Researcher: What is the target, and which sequences do we start from?
Target, a DUF2058 family protein from Moraxellaceae, possibly a single domain of it: CIRDRASIIQMIKQHKIVDFAGDVAYQFIDENKIKKVYLSQQVYNALVTGSLVIAKDQDQYAYLPKALAEKIDQKMKGFILINNAEKNEQTTDEEDPYAVYVIPDDLMW
Starting binder, an antibody Fv with heavy and light chains: VH: QVQLQESGPGLVKPSETLSLTCTVSGYSITSEAFWNWIRQPFGKGLEWMGYIDDNGITNFNPSLKNRVTISRDTSKNQFSLKLSSVTAADTAVYYCARSRGATSFDYWGQGTTVTVSS VL: DIQMTQSPSSLSASVGDRVTITCRASQDIHKYVNWYQQKPGKAPKLLIYYTNFLRSGVPSRFSGSGSGTDYTFTISSLQPEDIATYFCQQGYDSPDTFGGGTKLEIK

Computed backbone of the complex, before any changes:
């Protein structure tokens, strides 16, 4: 629905983290390719713990709180790259084979 | 750096319209951001009144019951507040503020006092 | 509307003291709490956003924590220049709402 997409875009714009740039490298997967961004320590830590996740709005990355990302995913798929919270919080003795894959086998870097 | 400054009359008669303008420098109001009006009655808490964003989309506090209009003049890099049918309860310091990141208000004007008095 | 209940409403402490201010939201705000300092006659100044992200240039003695409905703001060692009124604000749902403020004074 056009209204739902416009509402989601406005929600991302209002709630995304904006003071994210820094010197800490963070790598993630976008369309089976490894991407690299440079973040502040605060944002890096939040991505690693999963309290923030990465969204893609057109050709730009945004860093959203997990709760907002979950709400967006329920309304419309395609904005949230990977929910890193579960992957980063826990790799216990019982790894779920159906969990989101960390890195595709076909990446060259 | 980003600066905001309110201007407008400090005294408004009851039932008339309060009108204020915020002049923004160091950042274009058409760059990604939300441009807000927030007021504070003397010795009291802060009340968000509404915003106009970089695309001209507005959102207003329902508690103000459609008395609020927010508009902009992109050629002057300004945005403005009109509050209709004012009463003594509308006496406050009025701030303009930019919001970004987690809906936080990161830059504020100095505030302008508006008194509603007959 | 999400109500923000801030406590205490006023607080008196000595230089060097640890000061804690709390905000409770009427519903889960998912860490969307921001903290402001307002000195007399001045506009509020953003110190902390999204619970615990310290704004650039804000001294490290200021910190925030919390989750769900319960959030705290802490000054680890009170300085004379920290005399102000402090506000929390939720940014989770419209309309944005503020706590009632905490007036901090030096004994």
């Amino acid at each position: 629905c056009i209204r739902d997409r416009a509402s989601i875009i406005q929600m991302i714009k209002q709630h995304k983290i904006v003071d994210f740039a820094g010197d800490v490298a963070y790598q993630f997967i976008d369309e089976n390719k490894i991407k690299k961004v440079y973040l502040s320590q605060q944002v890096y830590n939040a991505l690693v713990t999963g309290s923030l996740v990465i969204a893609k709005d057109q050709d730009q990355y945004a860093y959203l709180p997990k709760a907002l990302a979950e709400k967006i995913d329920q309304k419309m798929k395609g904005f949230i790259l990977i929910n890193n919270a579960e992957k980063n919080e826990q790799t216990t003795d019982e790894e779920d084979p159906y969990a989101v894959y960390v890195i595709p086998d076909d990446l060259m870097w | 750096q980003v600066q905001l400054q309110e201007s407008g009359p400090g005294l408004v008669k009851p039932s008339e319209t309060l009108s204020l303008t915020c002049t923004v420098s160091g950042y274009s109001i058409t760059s990604e951001a939300f441009w807000n009006w927030i007021r504070q009655p003397f010795g009291k808490g802060l009340e968000w009144m509404g915003y106009i964003d970089d695309n001209g989309i507005t959102n207003f506090n329902p508690s103000l019951k459609n008395r609020v209009t927010i508009s902009r003049d992109t050629s002057k890099n300004q945005f403005s507040l009109k509050l209709s049918s004012v009463t003594a309860a509308d006496t406050a310091v009025y701030y303009c503020a930019r919001s970004r990141g987690a809906t936080s208000f990161d830059y504020w004007g100095q505030g302008t006092t508006v008194t509603v008095s007959s | 509307d999400i109500q923000m209940t801030q406590s205490p409403s006023s607080l008196s402490a000595s230089v060097g003291d640890r000061v804690t201010i709390t905000c409770r939201a009427s519903q889960d705000i998912h860490k969307y709490v921001n903290w402001y300092q307002q000195k007399p006659g001045k506009a509020p100044k953003l110190l902390i956003y999204y619970t615990n992200f310290l704004r650039s240039g804000v001294p490290s003695r200021f910190s925030g924590s919390g989750s769900g409905t319960d959030y705290t703001f802490t000054i680890s060692s009170l300085q004379p220049e920290d005399i102000a009124t402090y506000f929390c604000q939720q940014g989770y749902d419209s309309p944005d709402t503020f706590g009632g403020g905490t007036k901090l004074e030096i004994k």

Modeller: The site combines helix, strand and loop. Target Gln10, Lys13, Gln14 and His15 lie on one helical stretch, followed by a loop from Lys16 to Asp19. Nearby are Gln42, Val43 and Ala46, then Ser51, Leu52 and Pro65, with Lys66, Ala67, Leu68 and Lys71 at the edge. So there are positive charges on one side and a greasy patch on the other.

In the starting model, the heavy chain covers the charged side: Glu32, Asp53 and Asp54 form salt bridges with the target's lysines, and Phe34 packs beside them. The light chain covers the greasy side, mainly through Tyr32, Tyr50 and Phe53. Residues are numbered sequentially along each chain. Structures and outcomes alike are computed, and no experiment has tested them.

Researcher: The first round combines heavy T58L in CDR-H2, heavy A102S in CDR-H3 and light K31L in CDR-L1. Which way does binding to the target move, if at all?

Modeller: Upward: binding is predicted to improve, and this triple variant becomes the current lead. Heavy position 58 has no steady target contact before or after. Heavy Ser102 extends the backbone-to-backbone hydrogen bonding from target Lys16 to Gln14 and His15 as well. Light Leu31 only grazes Ser51, where Lys31 had no steady contact. The three substitutions arrive together, so none can claim the gain.

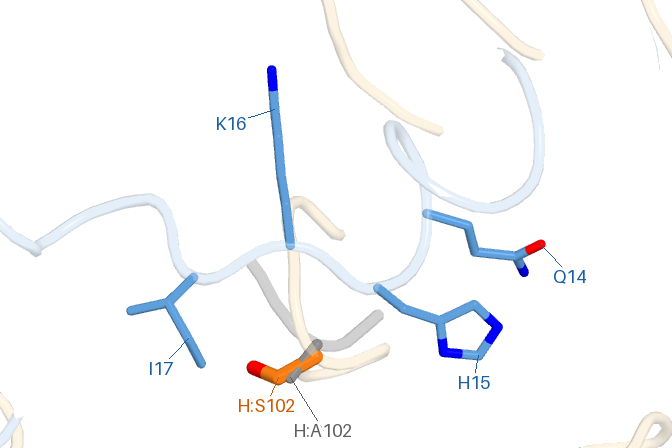
Close-up of heavy A102S, with the old side chain in gray, the new one in orange and target Gln14, His15, Lys16 and Ile17 in blue. Throughout, dashed lines are the polar contacts of just the one model drawn; the text goes by what most predictions agree on, which may be fewer bonds.

Researcher: Next is heavy F34W with light Y50R. Phe34 packs on target Lys13 and Gln14; light Tyr50 sits against Ile17, Leu52 and Pro65 and hydrogen-bonds to the backbone of Ser51. Would this pair be a step backward?

Modeller: Yes, binding is predicted to worsen, and by a large margin. The model no longer settles on a trustworthy placement of the binder, so there are no new contacts to interpret. One plausible inference is that a charged arginine suits the greasy surface around Leu52 and Pro65 poorly, but the larger tryptophan could equally be at fault. The current lead stays.

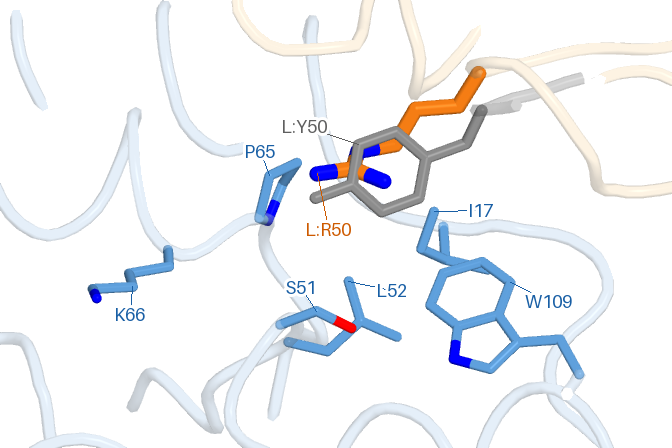
Close-up of light Y50R with target Ile17, Ser51, Leu52, Pro65, Lys66 and Trp109.

Researcher: Now heavy S102A alone, which returns that CDR-H3 position to its original alanine. Does binding rise?

Modeller: Yes, it is predicted to rise, and the alanine version becomes the current lead. Oddly, the listed backbone bonds shrink from three target residues to His15 alone, and heavy Thr103 loses its packing on Gln14. Light Tyr32 gains a hydrogen bond to His15. The contacts don't clearly explain the gain, but this single change does suggest that serine was not what helped in the first round.

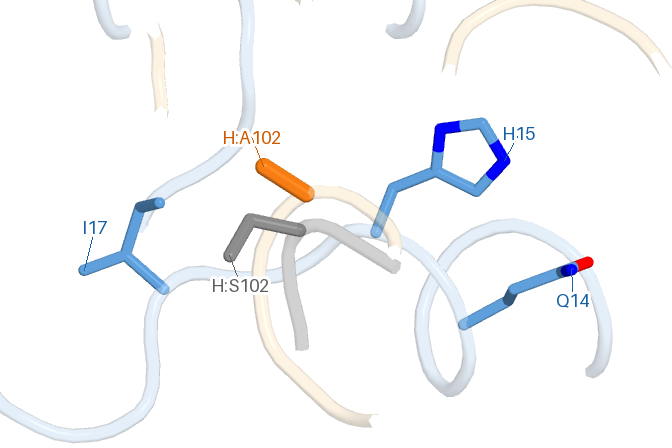
Close-up of heavy S102A with target Gln14, His15 and Ile17.

Researcher: Light Y32L/G91A comes next. Tyr32, in CDR-L1, packs on target His15 and Pro65 and hydrogen-bonds to His15; Gly91, in CDR-L3, makes only slight contact with His15. Would the pair hurt the binder's grip?

Modeller: No, the model expects it to improve the grip, and the pair joins the current lead. Leu32 gives up the hydrogen bond and packs on Pro65 and Leu68 instead. The backbone of Ala91 now hydrogen-bonds to His15, so that residue still has a partner. A greasy side chain plausibly suits the Pro65 and Leu68 surface, though the two substitutions are not separated.

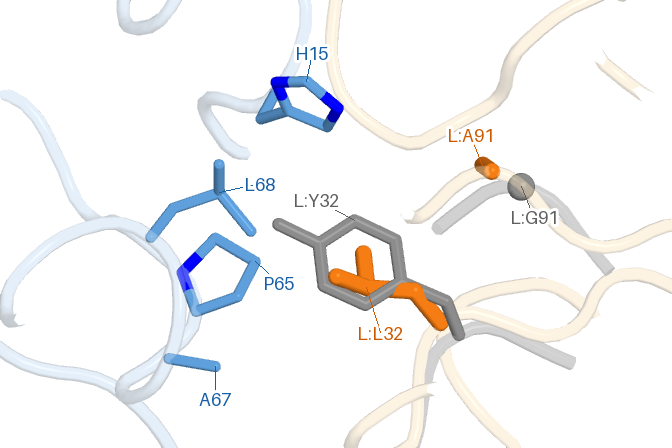
Close-up of light Y32L and G91A with target His15, Pro65, Ala67 and Leu68.

Researcher: Take heavy F34L/Y51S with light Y49H. Phe34 packs on Lys13 and Gln14, while heavy Tyr51 and light Tyr49 touch the target only lightly. Is the interaction likely to be reinforced?

Modeller: No, it is likely undermined: the prediction is worse, and the current lead stays. Leu34 keeps only faint contact with Lys13 and Gln14, Ser51 of the heavy chain loses steady contact, and light His49 touches only Ile17. The likeliest reason is that leucine lacks the broad aromatic face of Phe34, but three changes share the result.

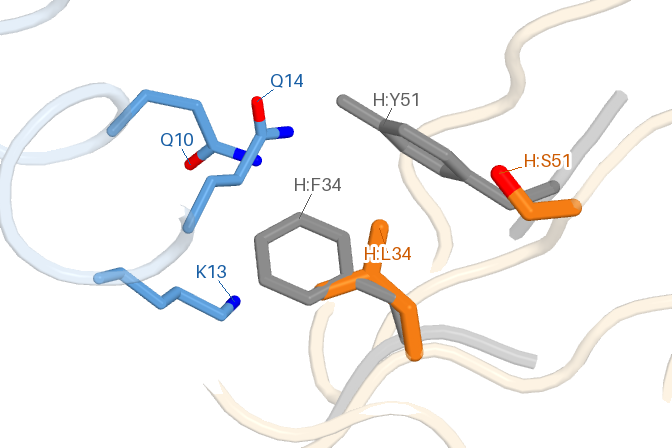
Close-up of heavy F34L and Y51S with target Gln10, Lys13 and Gln14.

Researcher: Light Y50F, by itself, removes only the hydroxyl that bonds to the backbone of target Ser51. Which direction does binding take?

Modeller: No directional change is predicted, so the current lead stays. Phe50 loses that hydrogen bond but still packs on Ser51, Leu52 and Pro65. The inference is that the aromatic ring matters more here than the hydroxyl.

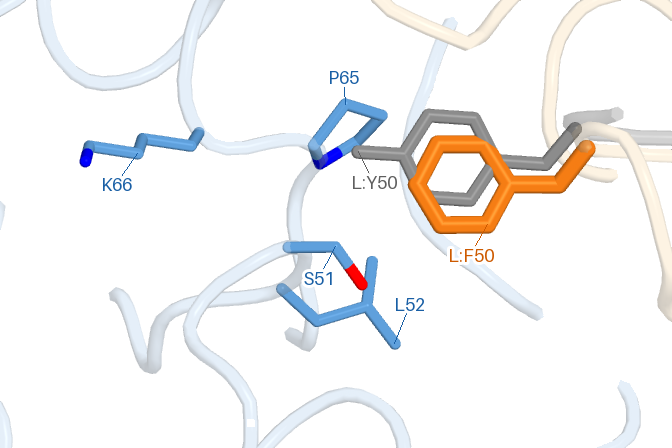
Close-up of light Y50F with target Ser51, Leu52, Pro65 and Lys66.

Researcher: Light L31R swaps a greasy side chain for a charged one at the rim, near target Ser51. A step backward?

Modeller: No, more like standing still, according to the prediction, and the current lead stays. Leucine and arginine both make only glancing contact with Ser51. A side chain so lightly engaged probably has little influence either way.

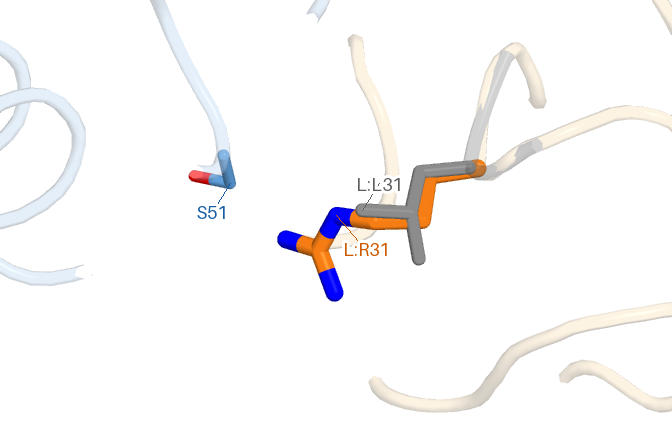
Close-up of light L31R with target Ser51.

Researcher: Light F53M changes a CDR-L2 residue that packs on target Ile17, Gln42, Val43, Ala46 and Leu52. Does binding rise?

Modeller: No, it is predicted to stay flat, and the current lead is unchanged. Met53 packs on just Gln42 and Leu52, a shorter list than phenylalanine's. Methionine is also large and greasy, which may be why the swap is tolerated.

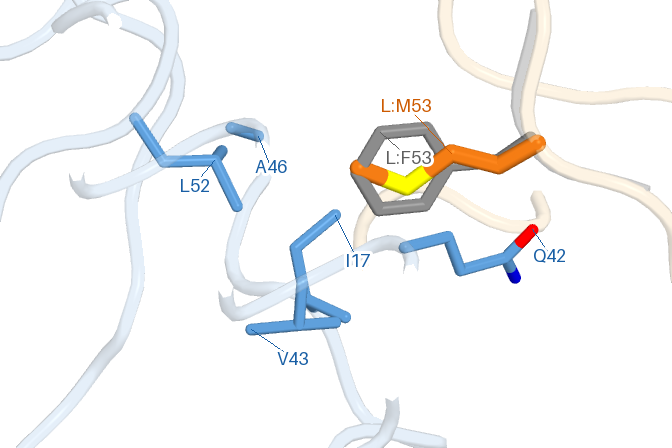
Close-up of light F53M with target Ile17, Gln42, Val43, Ala46 and Leu52.

Researcher: Heavy D54E lengthens an acidic side chain in CDR-H2 that pairs with target Lys13. Would it hurt the grip?

Modeller: No, binding should hold steady in the model's view, and the current lead stays. Glu54 keeps the salt bridge with Lys13 and also packs against it. The negative charge is preserved, which plausibly matters more than the extra length.

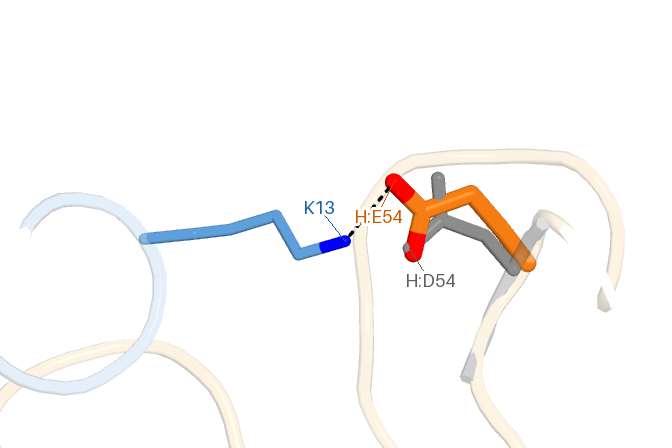
Close-up of heavy D54E with target Lys13.

Researcher: Three light-chain substitutions now: L31Y/Y49D/Y50L. Is the interaction likely to be reinforced?

Modeller: No, likely undermined; binding is predicted to worsen, and the current lead stays. Tyr31 and Asp49 have no steady target contact. Leu50 packs on Ile17 but gives up Ser51, Leu52 and Pro65, and neighboring Phe53 loses Ile17 and Ala46. A new salt bridge from light Arg55 to target Asp19 doesn't rescue the variant. Loss of the aromatic ring at position 50 is a reasonable suspect, not an isolated cause.

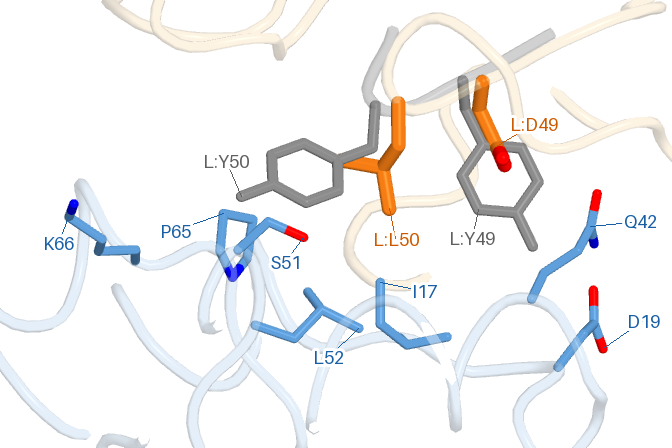
Close-up of light Y50L and Y49D with target Ile17, Asp19, Gln42, Ser51, Leu52, Pro65 and Lys66.

Researcher: Heavy N55L puts a greasy residue beside the acidic pair in CDR-H2. Which way does binding go?

Modeller: No directional change is predicted, and the current lead stays. Asn55 and Leu55 alike make only faint contact with target Lys13, so this position probably contributes little.

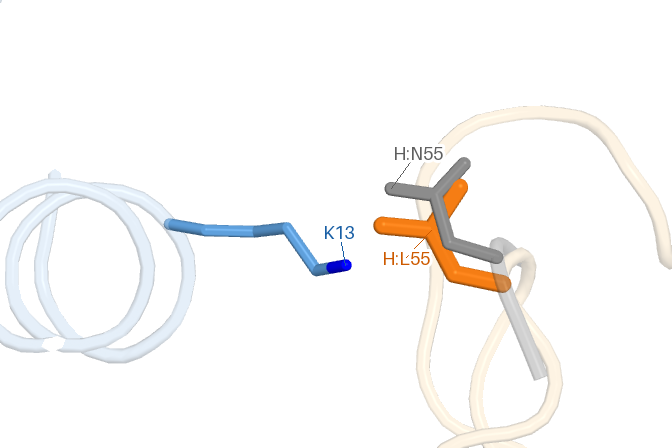
Close-up of heavy N55L with target Lys13.

Researcher: Heavy F34I/Y51N/D54T alters the aromatic residue, its light-touching neighbor and one of the acids facing Lys13. A step backward?

Modeller: Yes, binding is predicted to worsen, and the current lead stays. Ile34 packs on Gln14 but no longer on Lys13, and Asn51 has no steady contact. Thr54 cannot form a salt bridge, and Asp53 loses its own with Lys13, packing on Gln10 instead. Lost charge pairing at Lys13 is a sensible inference, though the three effects remain entangled.

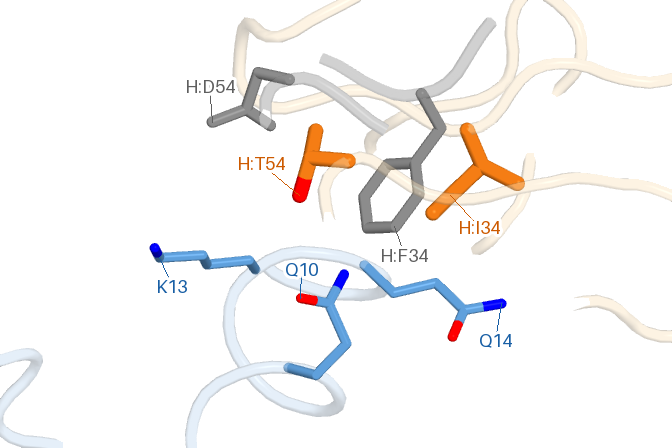
Close-up of heavy F34I and D54T with target Gln10, Lys13 and Gln14.

Researcher: Heavy E32N/F34I with light L54R is next. Glu32 packs on target Lys13 and pairs with Lys16; the backbone of light Leu54 hydrogen-bonds to Gln42. Does binding rise?

Modeller: No, it is predicted to fall, and the current lead stays. Asn32 keeps only weak contact with both lysines, and Ile34 again loses Lys13. Light Arg54 retains the backbone bond to Gln42. Neutral asparagine cannot replace glutamate's salt bridge, which may account for part of the decline.

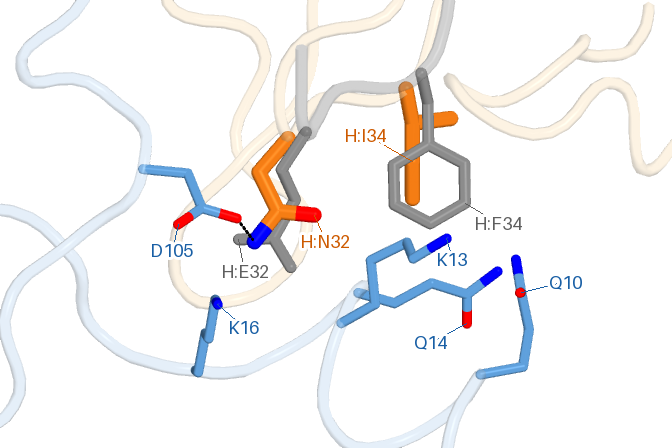
Close-up of heavy F34I and E32N with target Gln10, Lys13, Gln14, Lys16 and Asp105.

Researcher: Heavy E32D/G101N/A102L keeps the acid but enlarges two small CDR-H3 residues. Would that hurt the grip?

Modeller: Yes, the prediction is weaker binding, and the current lead stays. Yet the contacts look richer: Asn101 hydrogen-bonds to and packs on Val18 and Asp19, while Leu102 packs on His15, Ile17 and Pro65. Asp32 keeps the Lys16 salt bridge but loses its packing on Lys13. The contacts alone don't explain the decline.

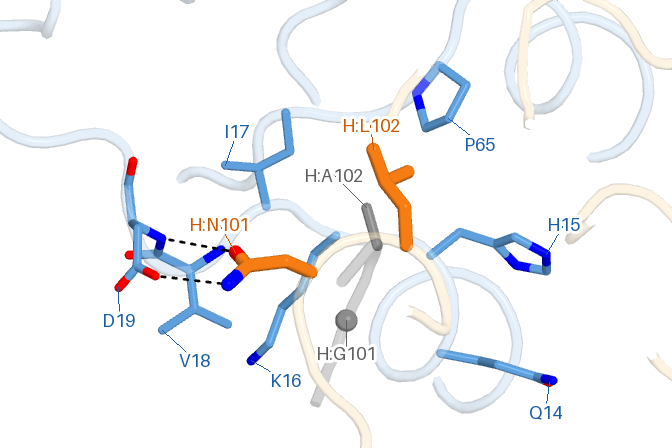
Close-up of heavy A102L and G101N with target Gln14, His15, Lys16, Ile17, Val18, Asp19 and Pro65.

Researcher: Heavy G101S with light Y49W makes a smaller change in CDR-H3 and enlarges a framework aromatic. Is the interaction likely to be reinforced?

Modeller: No, likely undermined, with worse binding predicted and the current lead retained. Ser101 hydrogen-bonds to the backbone of Val18, Trp49 packs on Ile17, and heavy Arg100 gains a salt bridge with Asp19. Against that, the backbone bonds from heavy Ala102 to Lys16 and light Ala91 to His15 disappear, as does Phe53's packing on Ile17. Those losses may outweigh the gains, but the contacts can't settle it.

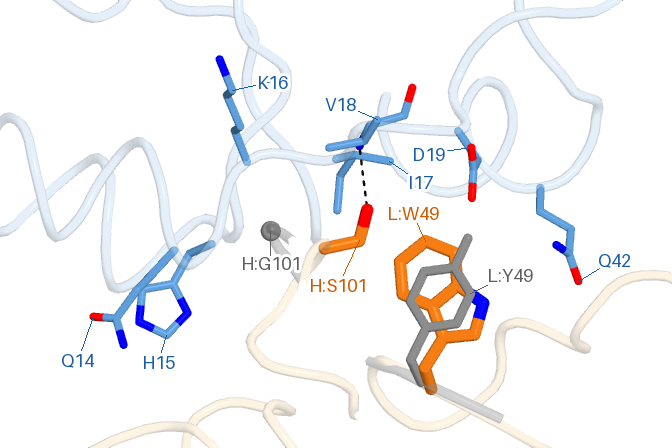
Close-up of heavy G101S and light Y49W with target Gln14, His15, Lys16, Ile17, Val18, Asp19 and Gln42.

Researcher: Heavy R100I/T103H joins light F53I. Arg100 packs on target Val18, and Thr103 barely meets Val18 and Asp19. Which direction now?

Modeller: Downward: binding is predicted to deteriorate, and the current lead stays. Ile100 still packs on Val18, and His103 gains hydrogen bonds and packing at Gln14. Light Ile53, however, reaches only Gln42 of Phe53's five partners. Its smaller side chain may leave the greasy patch less well covered, but the round doesn't isolate it.

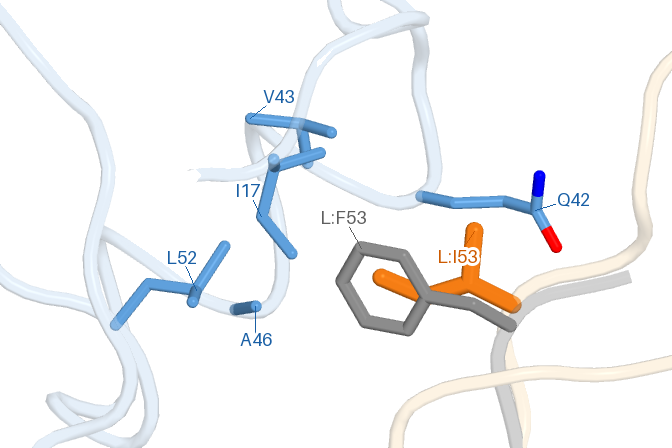
Close-up of light F53I with target Ile17, Gln42, Val43, Ala46 and Leu52.

Researcher: Heavy D53W/I57L with light Y50R removes an acid that bonds to Gln10 and pairs with Lys13, adjusts a residue grazing Gln10, and puts arginine at light position 50. A step backward?

Modeller: Yes, binding is predicted to worsen greatly, and the current lead stays. Again the model offers no dependable placement, so the new contacts can't be read. Tryptophan cannot supply Asp53's negative charge opposite Lys13, one likely problem among three simultaneous changes.

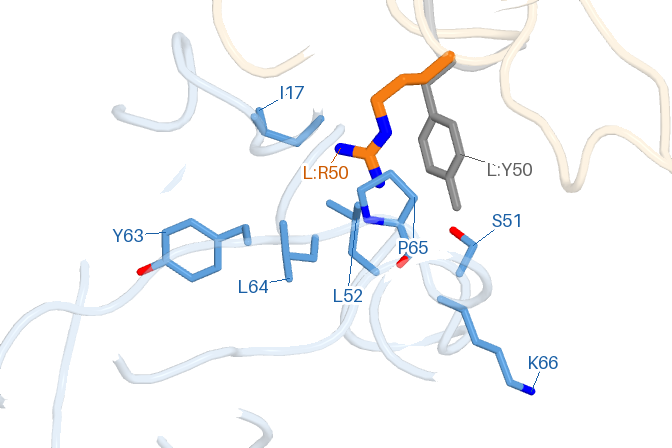
Close-up of light Y50R, laid onto the earlier design's pose, with target Ile17, Ser51, Leu52, Tyr63, Leu64, Pro65 and Lys66.

Researcher: Which design finishes on top, then?

Modeller: The lead set by light Y32L/G91A. It differs from the start by heavy T58L and light K31L/Y32L/G91A, with heavy Ala102 back in place, and is predicted to bind far better than the starting design.
Final binder, heavy and light chains: VH: QVQLQESGPGLVKPSETLSLTCTVSGYSITSEAFWNWIRQPFGKGLEWMGYIDDNGILNFNPSLKNRVTISRDTSKNQFSLKLSSVTAADTAVYYCARSRGATSFDYWGQGTTVTVSS VL: DIQMTQSPSSLSASVGDRVTITCRASQDIHLLVNWYQQKPGKAPKLLIYYTNFLRSGVPSRFSGSGSGTDYTFTISSLQPEDIATYFCQQAYDSPDTFGGGTKLEIK

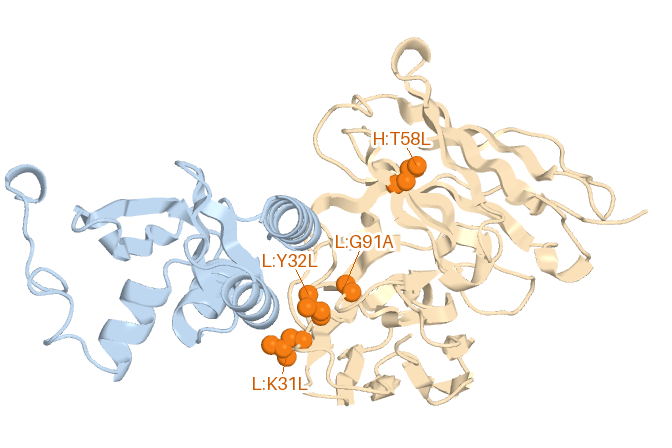
The whole final complex, with the target pale blue, the binder pale orange and the side chains that differ from the start as orange spheres.

Researcher: What does this target want from a binder?

Modeller: On the heavy chain, the predictions favor acids at 32, 53 and 54, facing Lys13 and Lys16. Glutamate substitutes well for aspartate at 54; neutral replacements at these positions appear only in losing combinations. Phenylalanine is the best-supported choice at 34, since tryptophan, leucine and isoleucine all accompany declines, though never alone. At 102, small alanine beats serine in a direct comparison, while leucine is tried only in a losing group.

On the light chain, position 50 favors an aromatic ring, tyrosine or phenylalanine. Arginine there is best avoided: both combinations containing it lose a dependable pose, although neither isolates it. Position 53 wants a large greasy side chain, with phenylalanine and methionine predicted equal and isoleucine doubtful. Leucine at 32 and alanine at 91 work as a pair against Pro65, Leu68 and His15. Light 31 and heavy 55 tolerate very different side chains, so they offer little leverage.

Finally, avoid judging a substitution by its new contacts alone. Several variants gain hydrogen bonds or packing and are still predicted to bind worse.